Biochemist: The target is a DUF2004 domain-containing protein from Pseudoclavibacter chungangensis, and the binder is a nanobody, each numbered sequentially along its chain.

Target: MGRAHRFHEGVPVTSLEHPYFVGVDAEPSDRVEVVWERYLELNGENLAVALWSRPGVAADTPTLDAFTRLLDDLGTIDERSREALRDALTADAAYLDHHVQGVDPRPATLDPDAREIDVDTFVAAMEPTGIDLRPGPDATAVIEYMIDPDEGDEAMTVTYTPAGDRLGVAWDR

Starting nanobody: QVQLVETGGGLVQPGGSLRLSCTASGFISRFRYATWYRQAPGKQRELVAVIRRIGGETNYTDSVRGRFTISRDNTKNMVYLQMNSLKPEDTAVYYCNVGVDESWGQGTQVTVSS

Here is the predicted structure of the unmutated complex.
Amino acid sequence: MGRAHRFHEGVPVTSLEHPYFVGVDAEPSDRVEVVWERYLELNGENLAVALWSRPGVAADTPTLDAFTRLLDDLGTIDERSREALRDALTADAAYLDHHVQGVDPRPATLDPDAREIDVDTFVAAMEPTGIDLRPGPDATAVIEYMIDPDEGDEAMTVTYTPAGDRLGVAWDR
Amino acid sequence: QVQLVETGGGLVQPGGSLRLSCTASGFISRFRYATWYRQAPGKQRELVAVIRRIGGETNYTDSVRGRFTISRDNTKNMVYLQMNSLKPEDTAVYYCNVGVDESWGQGTQVTVSS
Repeated sequence: MGRAHRFHEGVPVTSLEHPYFVGVDAEPSDRVEVVWERYLELNGENLAVALWSRPGVAADTPTLDAFTRLLDDLGTIDERSREALRDALTADAAYLDHHVQGVDPRPATLDPDAREIDVDTFVAAMEPTGIDLRPGPDATAVIEYMIDPDEGDEAMTVTYTPAGDRLGVAWDR
Repeated sequence: QVQLVETGGGLVQPGGSLRLSCTASGFISRFRYATWYRQAPGKQRELVAVIRRIGGETNYTDSVRGRFTISRDNTKNMVYLQMNSLKPEDTAVYYCNVGVDESWGQGTQVTVSS
């Protein structure tokens, strides 16, 4: 069950009463912070999911419902995301090259003895590391994928609308 | 459970500076964000600053923006809060937190007094 982490000075705030995003405030926040988080499981791995506040933006029930449906279908979203990652890395291999060319030791997810690492192998080895949900009129769900989840601080991201329409792929550095 | 240790607090005059440090047991590099909170006597904890692991995006509560800088060093398993131009209203116990774990350290006291 996800948990809200915010406190207000001595005065209770009105909760949205959302069945999945429990404890999220009904009123707009004036801050950028994580207001709800939990682990979900994807392919035997823990995936951290965070809902962020945005200044002047109230979390709205239709958007939270759409996020709930997206999170209930993570396997499908993961497959679509990996296809998008393969397409992006085929077109521009910069993230792959950055983590493979001249790197010693290679990320632990990759075969240390392989002379070449193709895009399909690389994407298969990437781990989904988290999802950031941002509400509002331009709401998004952003899924992070990393080749070096233990040591790295760079990811590729796949961005969706709450309805599940893919908006793009980026190298988040 | 993640164990958190905050250090670097102290007594400082208004306008002074302090640098707080946070060490987390386990893999701090795995945590997707890190946050500094503070709690003044008789008040609830409030957000001070947050930093994402990926891309290093930072955000601050308005009262500290431009004076405080959050940073992290994944290779040293550290999160920092550089506090400049300190004011008496910054007096509080400062805590760090690293995401989905509900664990809190004991915090570090910052006192700004002439």

Where do they meet?

Structural biologist: On a set of target strands and neighboring loops, where aromatic Y39 and W52 lie among acidic residues such as E37, D132, E144 and D150. All structures and outcomes here are computed predictions, with nothing measured in a lab.

Biochemist: What do R32P in the binder's CDR1 and G99A in CDR3 do?

Structural biologist: The variant ranks far lower than the start. Binder R32 rests on target G130 and forms salt bridges with D132 and E144, while binder G99 grazes target E37. Proline cannot keep those bridges, but the variant has no reliable placement, so its new contacts are unknown.

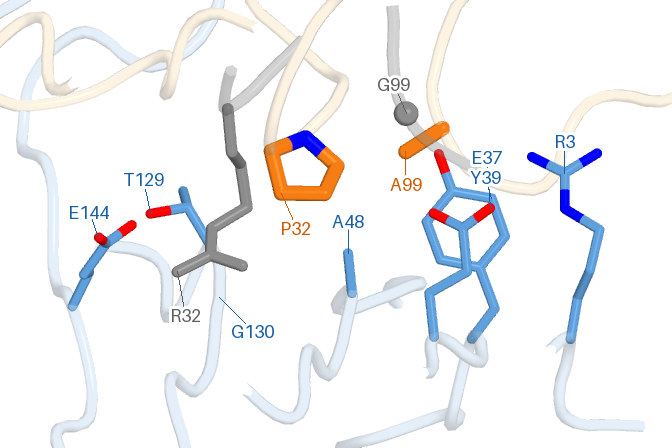
R32P and G99A near target E37, G130 and E144, with old side chains gray, new ones orange and target residues blue. In every panel, a dashed line is a polar contact in that particular model; only those that persist from model to model count as bonds in the text.

Biochemist: And R32H with G55L in CDR2?

Structural biologist: The calculation strongly disfavors them. Histidine is shorter than arginine and mostly neutral, while leucine adds bulk where glycine skims target D153 and R173. With no dependable pose, either could be responsible.

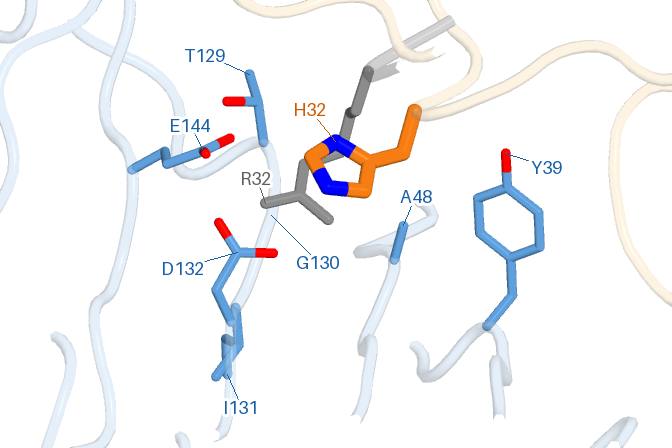
R32H beside target G130, D132 and E144.

Biochemist: What about R32P with R52K?

Structural biologist: That is expected to hurt badly. Binder R52, in CDR2, lies against target W52 and pairs with D132, E144 and D172. Lysine keeps the charge, but both residues facing this acidic patch change together, and the docking becomes uncertain.

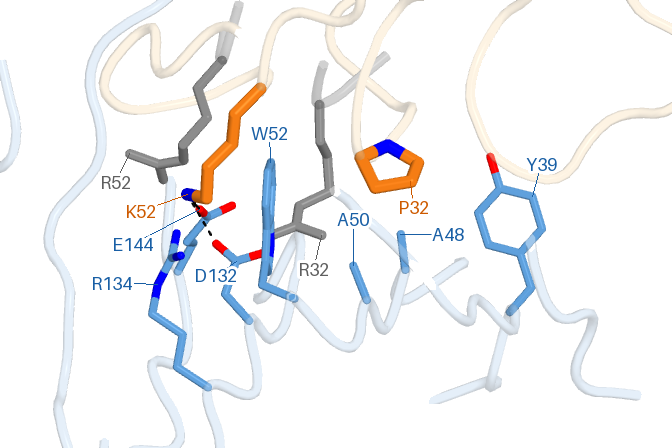
R52K and R32P near target W52, D132 and E144.

Biochemist: How do R32D and R53L fare?

Structural biologist: They rank far lower. Aspartate would face the target's acids, possibly repelling them. Binder R53 touches target M146 and hydrogen bonds to the backbone of P149 and G152, bonds a leucine side chain cannot make. No clear pose emerges.

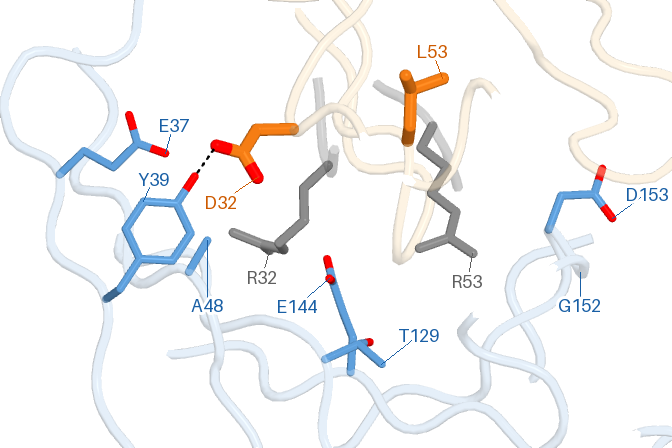
R32D and R53L near target E144, G152 and D153.

Biochemist: And F27Y in CDR1 with V50A in CDR2?

Structural biologist: They are predicted to destabilize the complex greatly. Binder F27 only brushes target D150 and E151, whereas binder V50 sits against target W52. Alanine may leave that ring poorly covered, though the new geometry is unresolved.

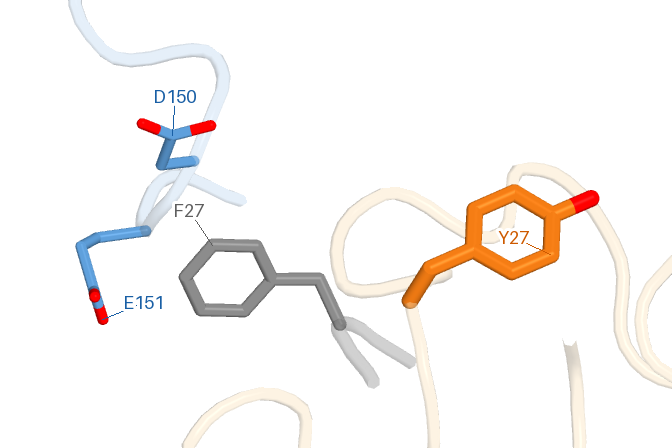
F27Y near target D150 and E151, with the variant laid onto the earlier design's pose.

Biochemist: What happens with S29N and R32V, both in CDR1?

Structural biologist: The pair is heavily disfavored. Binder S29 hydrogen bonds to the backbone of target D150. Asparagine might disturb that bond, and valine gives up the salt bridges, but no trustworthy structure shows what replaces them.

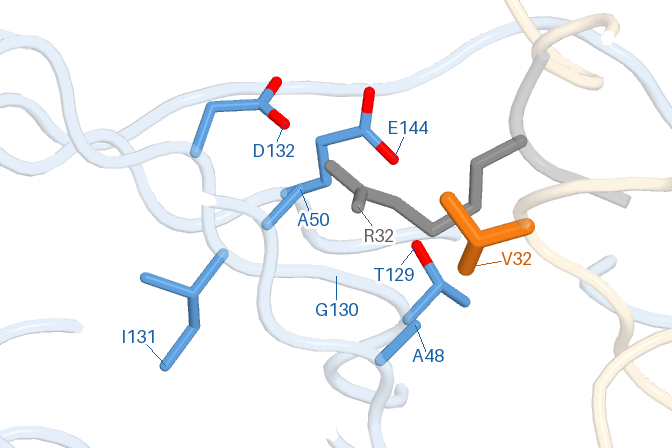
R32V beside target A48, G130 and D132.

Biochemist: And R32W with V100H in CDR3?

Structural biologist: This ranks far lower too. Binder V100 nestles against target E37 and Y39, its backbone hydrogen bonding to target R3 and E37. Two larger rings may crowd the strands, although their placement is uncertain.

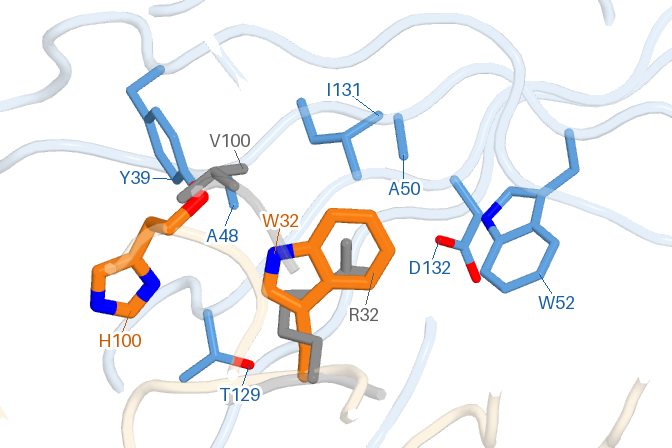
R32W and V100H near target Y39, A48 and W52.

Biochemist: What about R32Y, R53N and G55R?

Structural biologist: They are expected to hurt, though less severely. The binder loses the arginines contacting target D132, E144 and M146, and gains one at the interface's edge. Without a credible pose, the smaller penalty is unexplained.

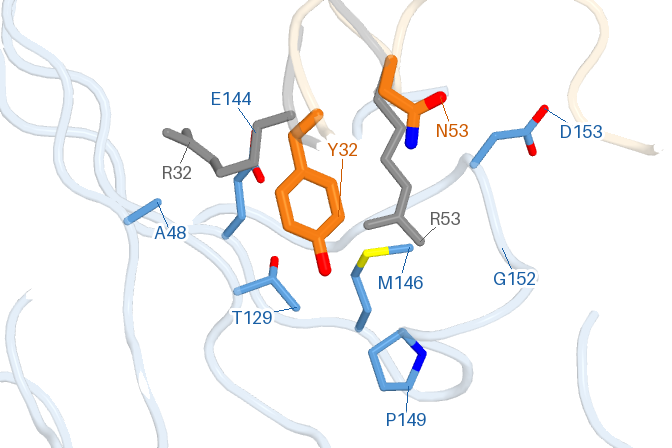
R32Y and R53N near target E144, M146 and P149, with the variant laid onto the earlier design's pose.

Biochemist: And T58P in CDR2, with V100P and D101G in CDR3?

Structural biologist: This ranks higher than the start and becomes the running best. Binder P100 lies against target Y39 and A48, and binder G101 makes a backbone hydrogen bond to target E37, where aspartate had no lasting contact. Position 58 has none before or after. Salt bridges from binder R52 to target E144 and binder E102 to target R3 disappear. A better CDR3 fit may outweigh those losses, but no mutation is isolated.

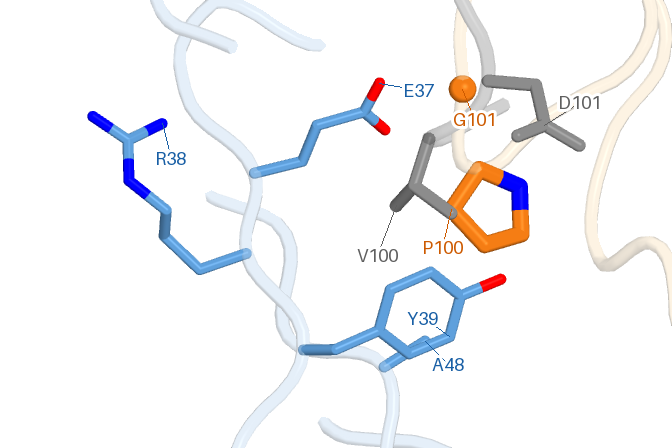
V100P and D101G beside target E37, Y39 and A48.

Biochemist: With those three carried forward, what do R32Q and R52N do?

Structural biologist: The calculation strongly disfavors them. Binder R32 bridges to target D132 and E144, and binder R52 leans on target W52. Neutral amides remove both positive charges near the acidic patch, which may be why the binder finds no settled position.

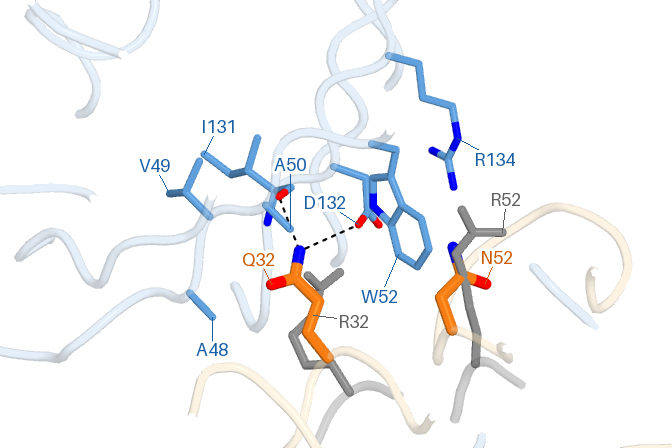
R32Q and R52N near target W52, D132 and R134.

Biochemist: And R30I in CDR1 with G55E?

Structural biologist: They rank lower than the running best. Binder R30 pairs with target E127 and D150, whereas isoleucine hardly reaches D150. Binder E55 gains a salt bridge to target R134 but sits near like-charged D132 and D172. Nearby, binder I54 trades target M146 and D153 for E144. Poorer charge matching is a plausible cause.

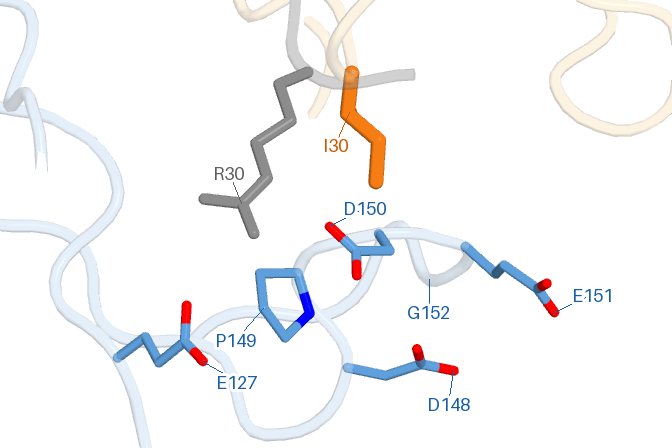
R30I beside target E127, P149 and D150.

Biochemist: How about S29F with R32L?

Structural biologist: They are predicted to stabilize the complex, and both join the running best. Binder position 29 moves from target D150 to Y39. Binder L32 gives up arginine's salt bridges, keeps target G130 and adds A48, V49 and A50. These small nonpolar residues seem to suit leucine, though the new aromatic pairing could also drive the gain.

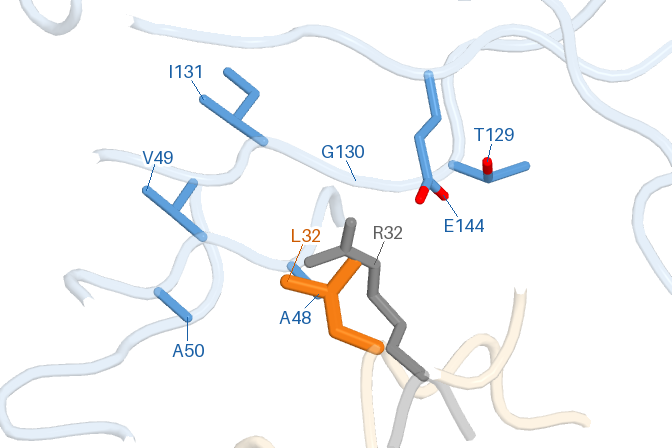
R32L beside target A48, V49, A50 and G130.

Biochemist: What about F29S, L32P and R52K?

Structural biologist: That combination ranks lower. Binder S29 exchanges target Y39 for hydrogen bonds to the backbone of P149 and D150, and binder P32 retains only target A48. Binder K52 keeps target W52 and D132 but loses E144, which pairs with binder R53 instead. Thinner CDR1 packing may account for the drop.

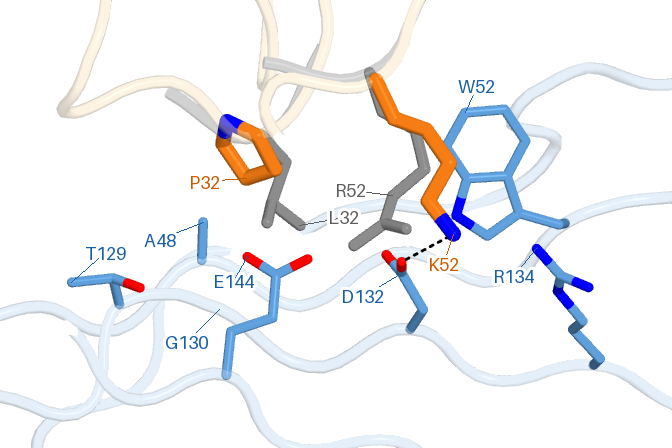
R52K and L32P near target A48, W52 and D132.

Biochemist: And R30T, L32F and P100M?

Structural biologist: They are expected to hurt greatly. Threonine cannot form binder R30's bridges to target E127 and D150. Phenylalanine and methionine enlarge two binder residues that both touch target A48, so crowding is possible, but the pose is too uncertain to tell.

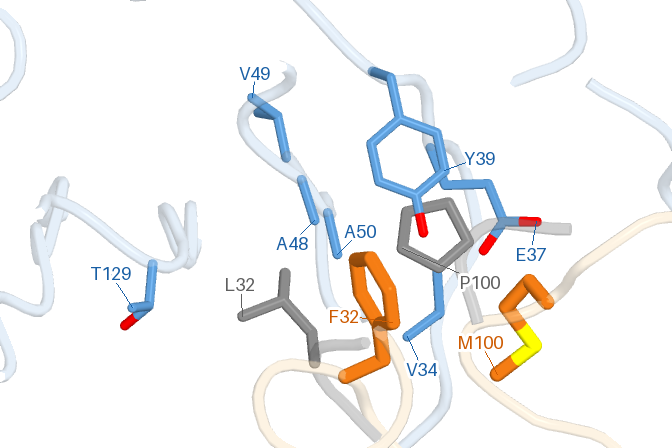
L32F and P100M near target Y39, A48 and A50, with the variant laid onto the earlier design's pose.

Biochemist: What do Y33S in CDR1 and N59Y in CDR2 do?

Structural biologist: The variant ranks far lower. Binder Y33 contacts target V34 and W52 and hydrogen bonds to E37, and serine is probably too short for either role. Tyrosine also adds bulk where binder N59 meets target V32. The new contacts cannot be assigned reliably.

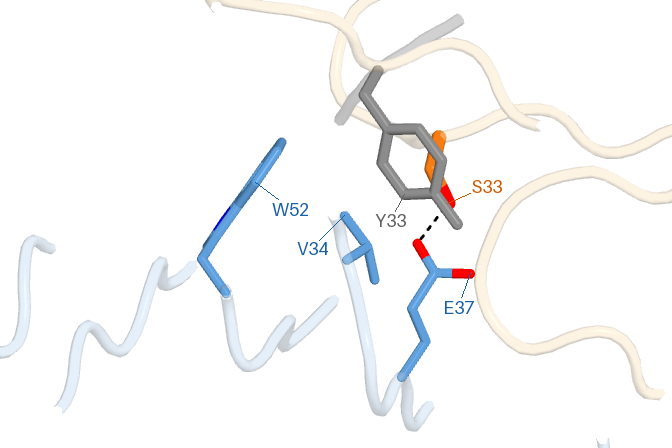
Y33S beside target V34, E37 and W52.

Biochemist: And A34Y in CDR1 with R52K?

Structural biologist: The calculation strongly favors this variant, making it the running best. Binder K52 keeps target W52 and the bridges to D132 and E144, now also packing against D132. Unlike arginine, it avoids a close approach to positive target R134, which may ease repulsion. Yet lysine stays near R134 in the variant with F29S and L32P, so context seems to matter. Binder position 34 has no persistent target contact either way, so the contacts cannot explain any contribution from tyrosine.

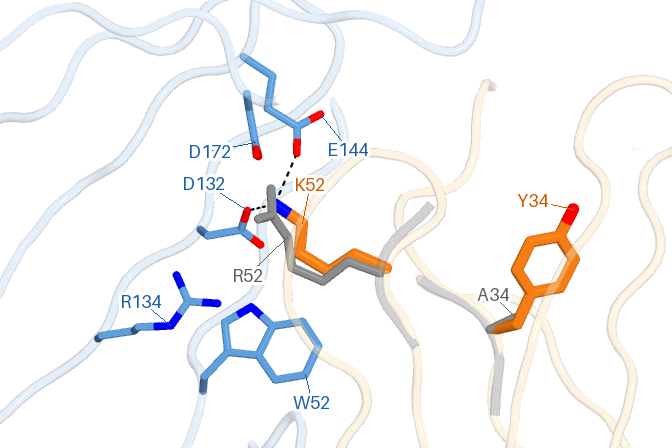
R52K and A34Y, shown with target W52, D132, R134 and E144.

Biochemist: Which design is best overall?

Structural biologist: The one carrying S29F, R32L, A34Y, R52K, T58P, V100P and D101G. It ranks far higher than the start, with a confidently predicted interface.

Final nanobody: QVQLVETGGGLVQPGGSLRLSCTASGFIFRFLYYTWYRQAPGKQRELVAVIKRIGGEPNYTDSVRGRFTISRDNTKNMVYLQMNSLKPEDTAVYYCNVGPGESWGQGTQVTVSS

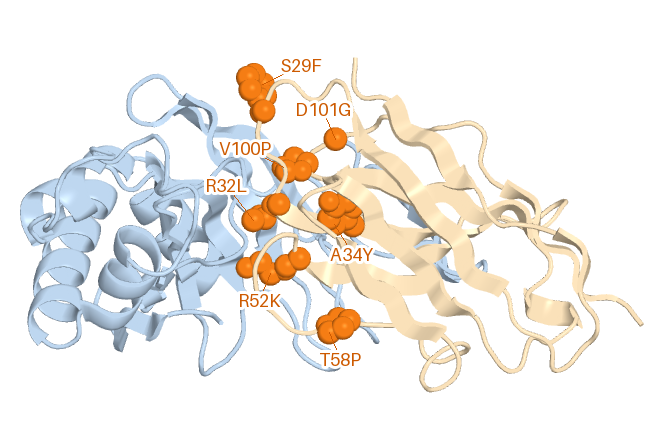
The final complex, with the target pale blue, the binder pale orange and side chains that differ from the start as orange spheres.

Biochemist: So what does this target want from a binder?

Structural biologist: The predictions favor nonpolar packing across the strands, with positive charges at selected acids. For packing, that means an aromatic at binder 29 against target Y39, leucine at binder 32 over target A48 and G130, and binder Y33 and V50 against target W52. In CDR3, they favor proline at 100 on target Y39 and A48, followed by a glycine whose backbone reaches target E37. For charge, they favor binder R30 facing target E127 and D150, and binder K52, accompanied by Y34, facing target D132 and E144.

They disfavor variants that neutralize binder 30 or 52, shrink 33 or 50, enlarge 55 or 100, or put proline, an acid or an aromatic at 32. Because every variant changes several residues, each single-position preference remains an inference.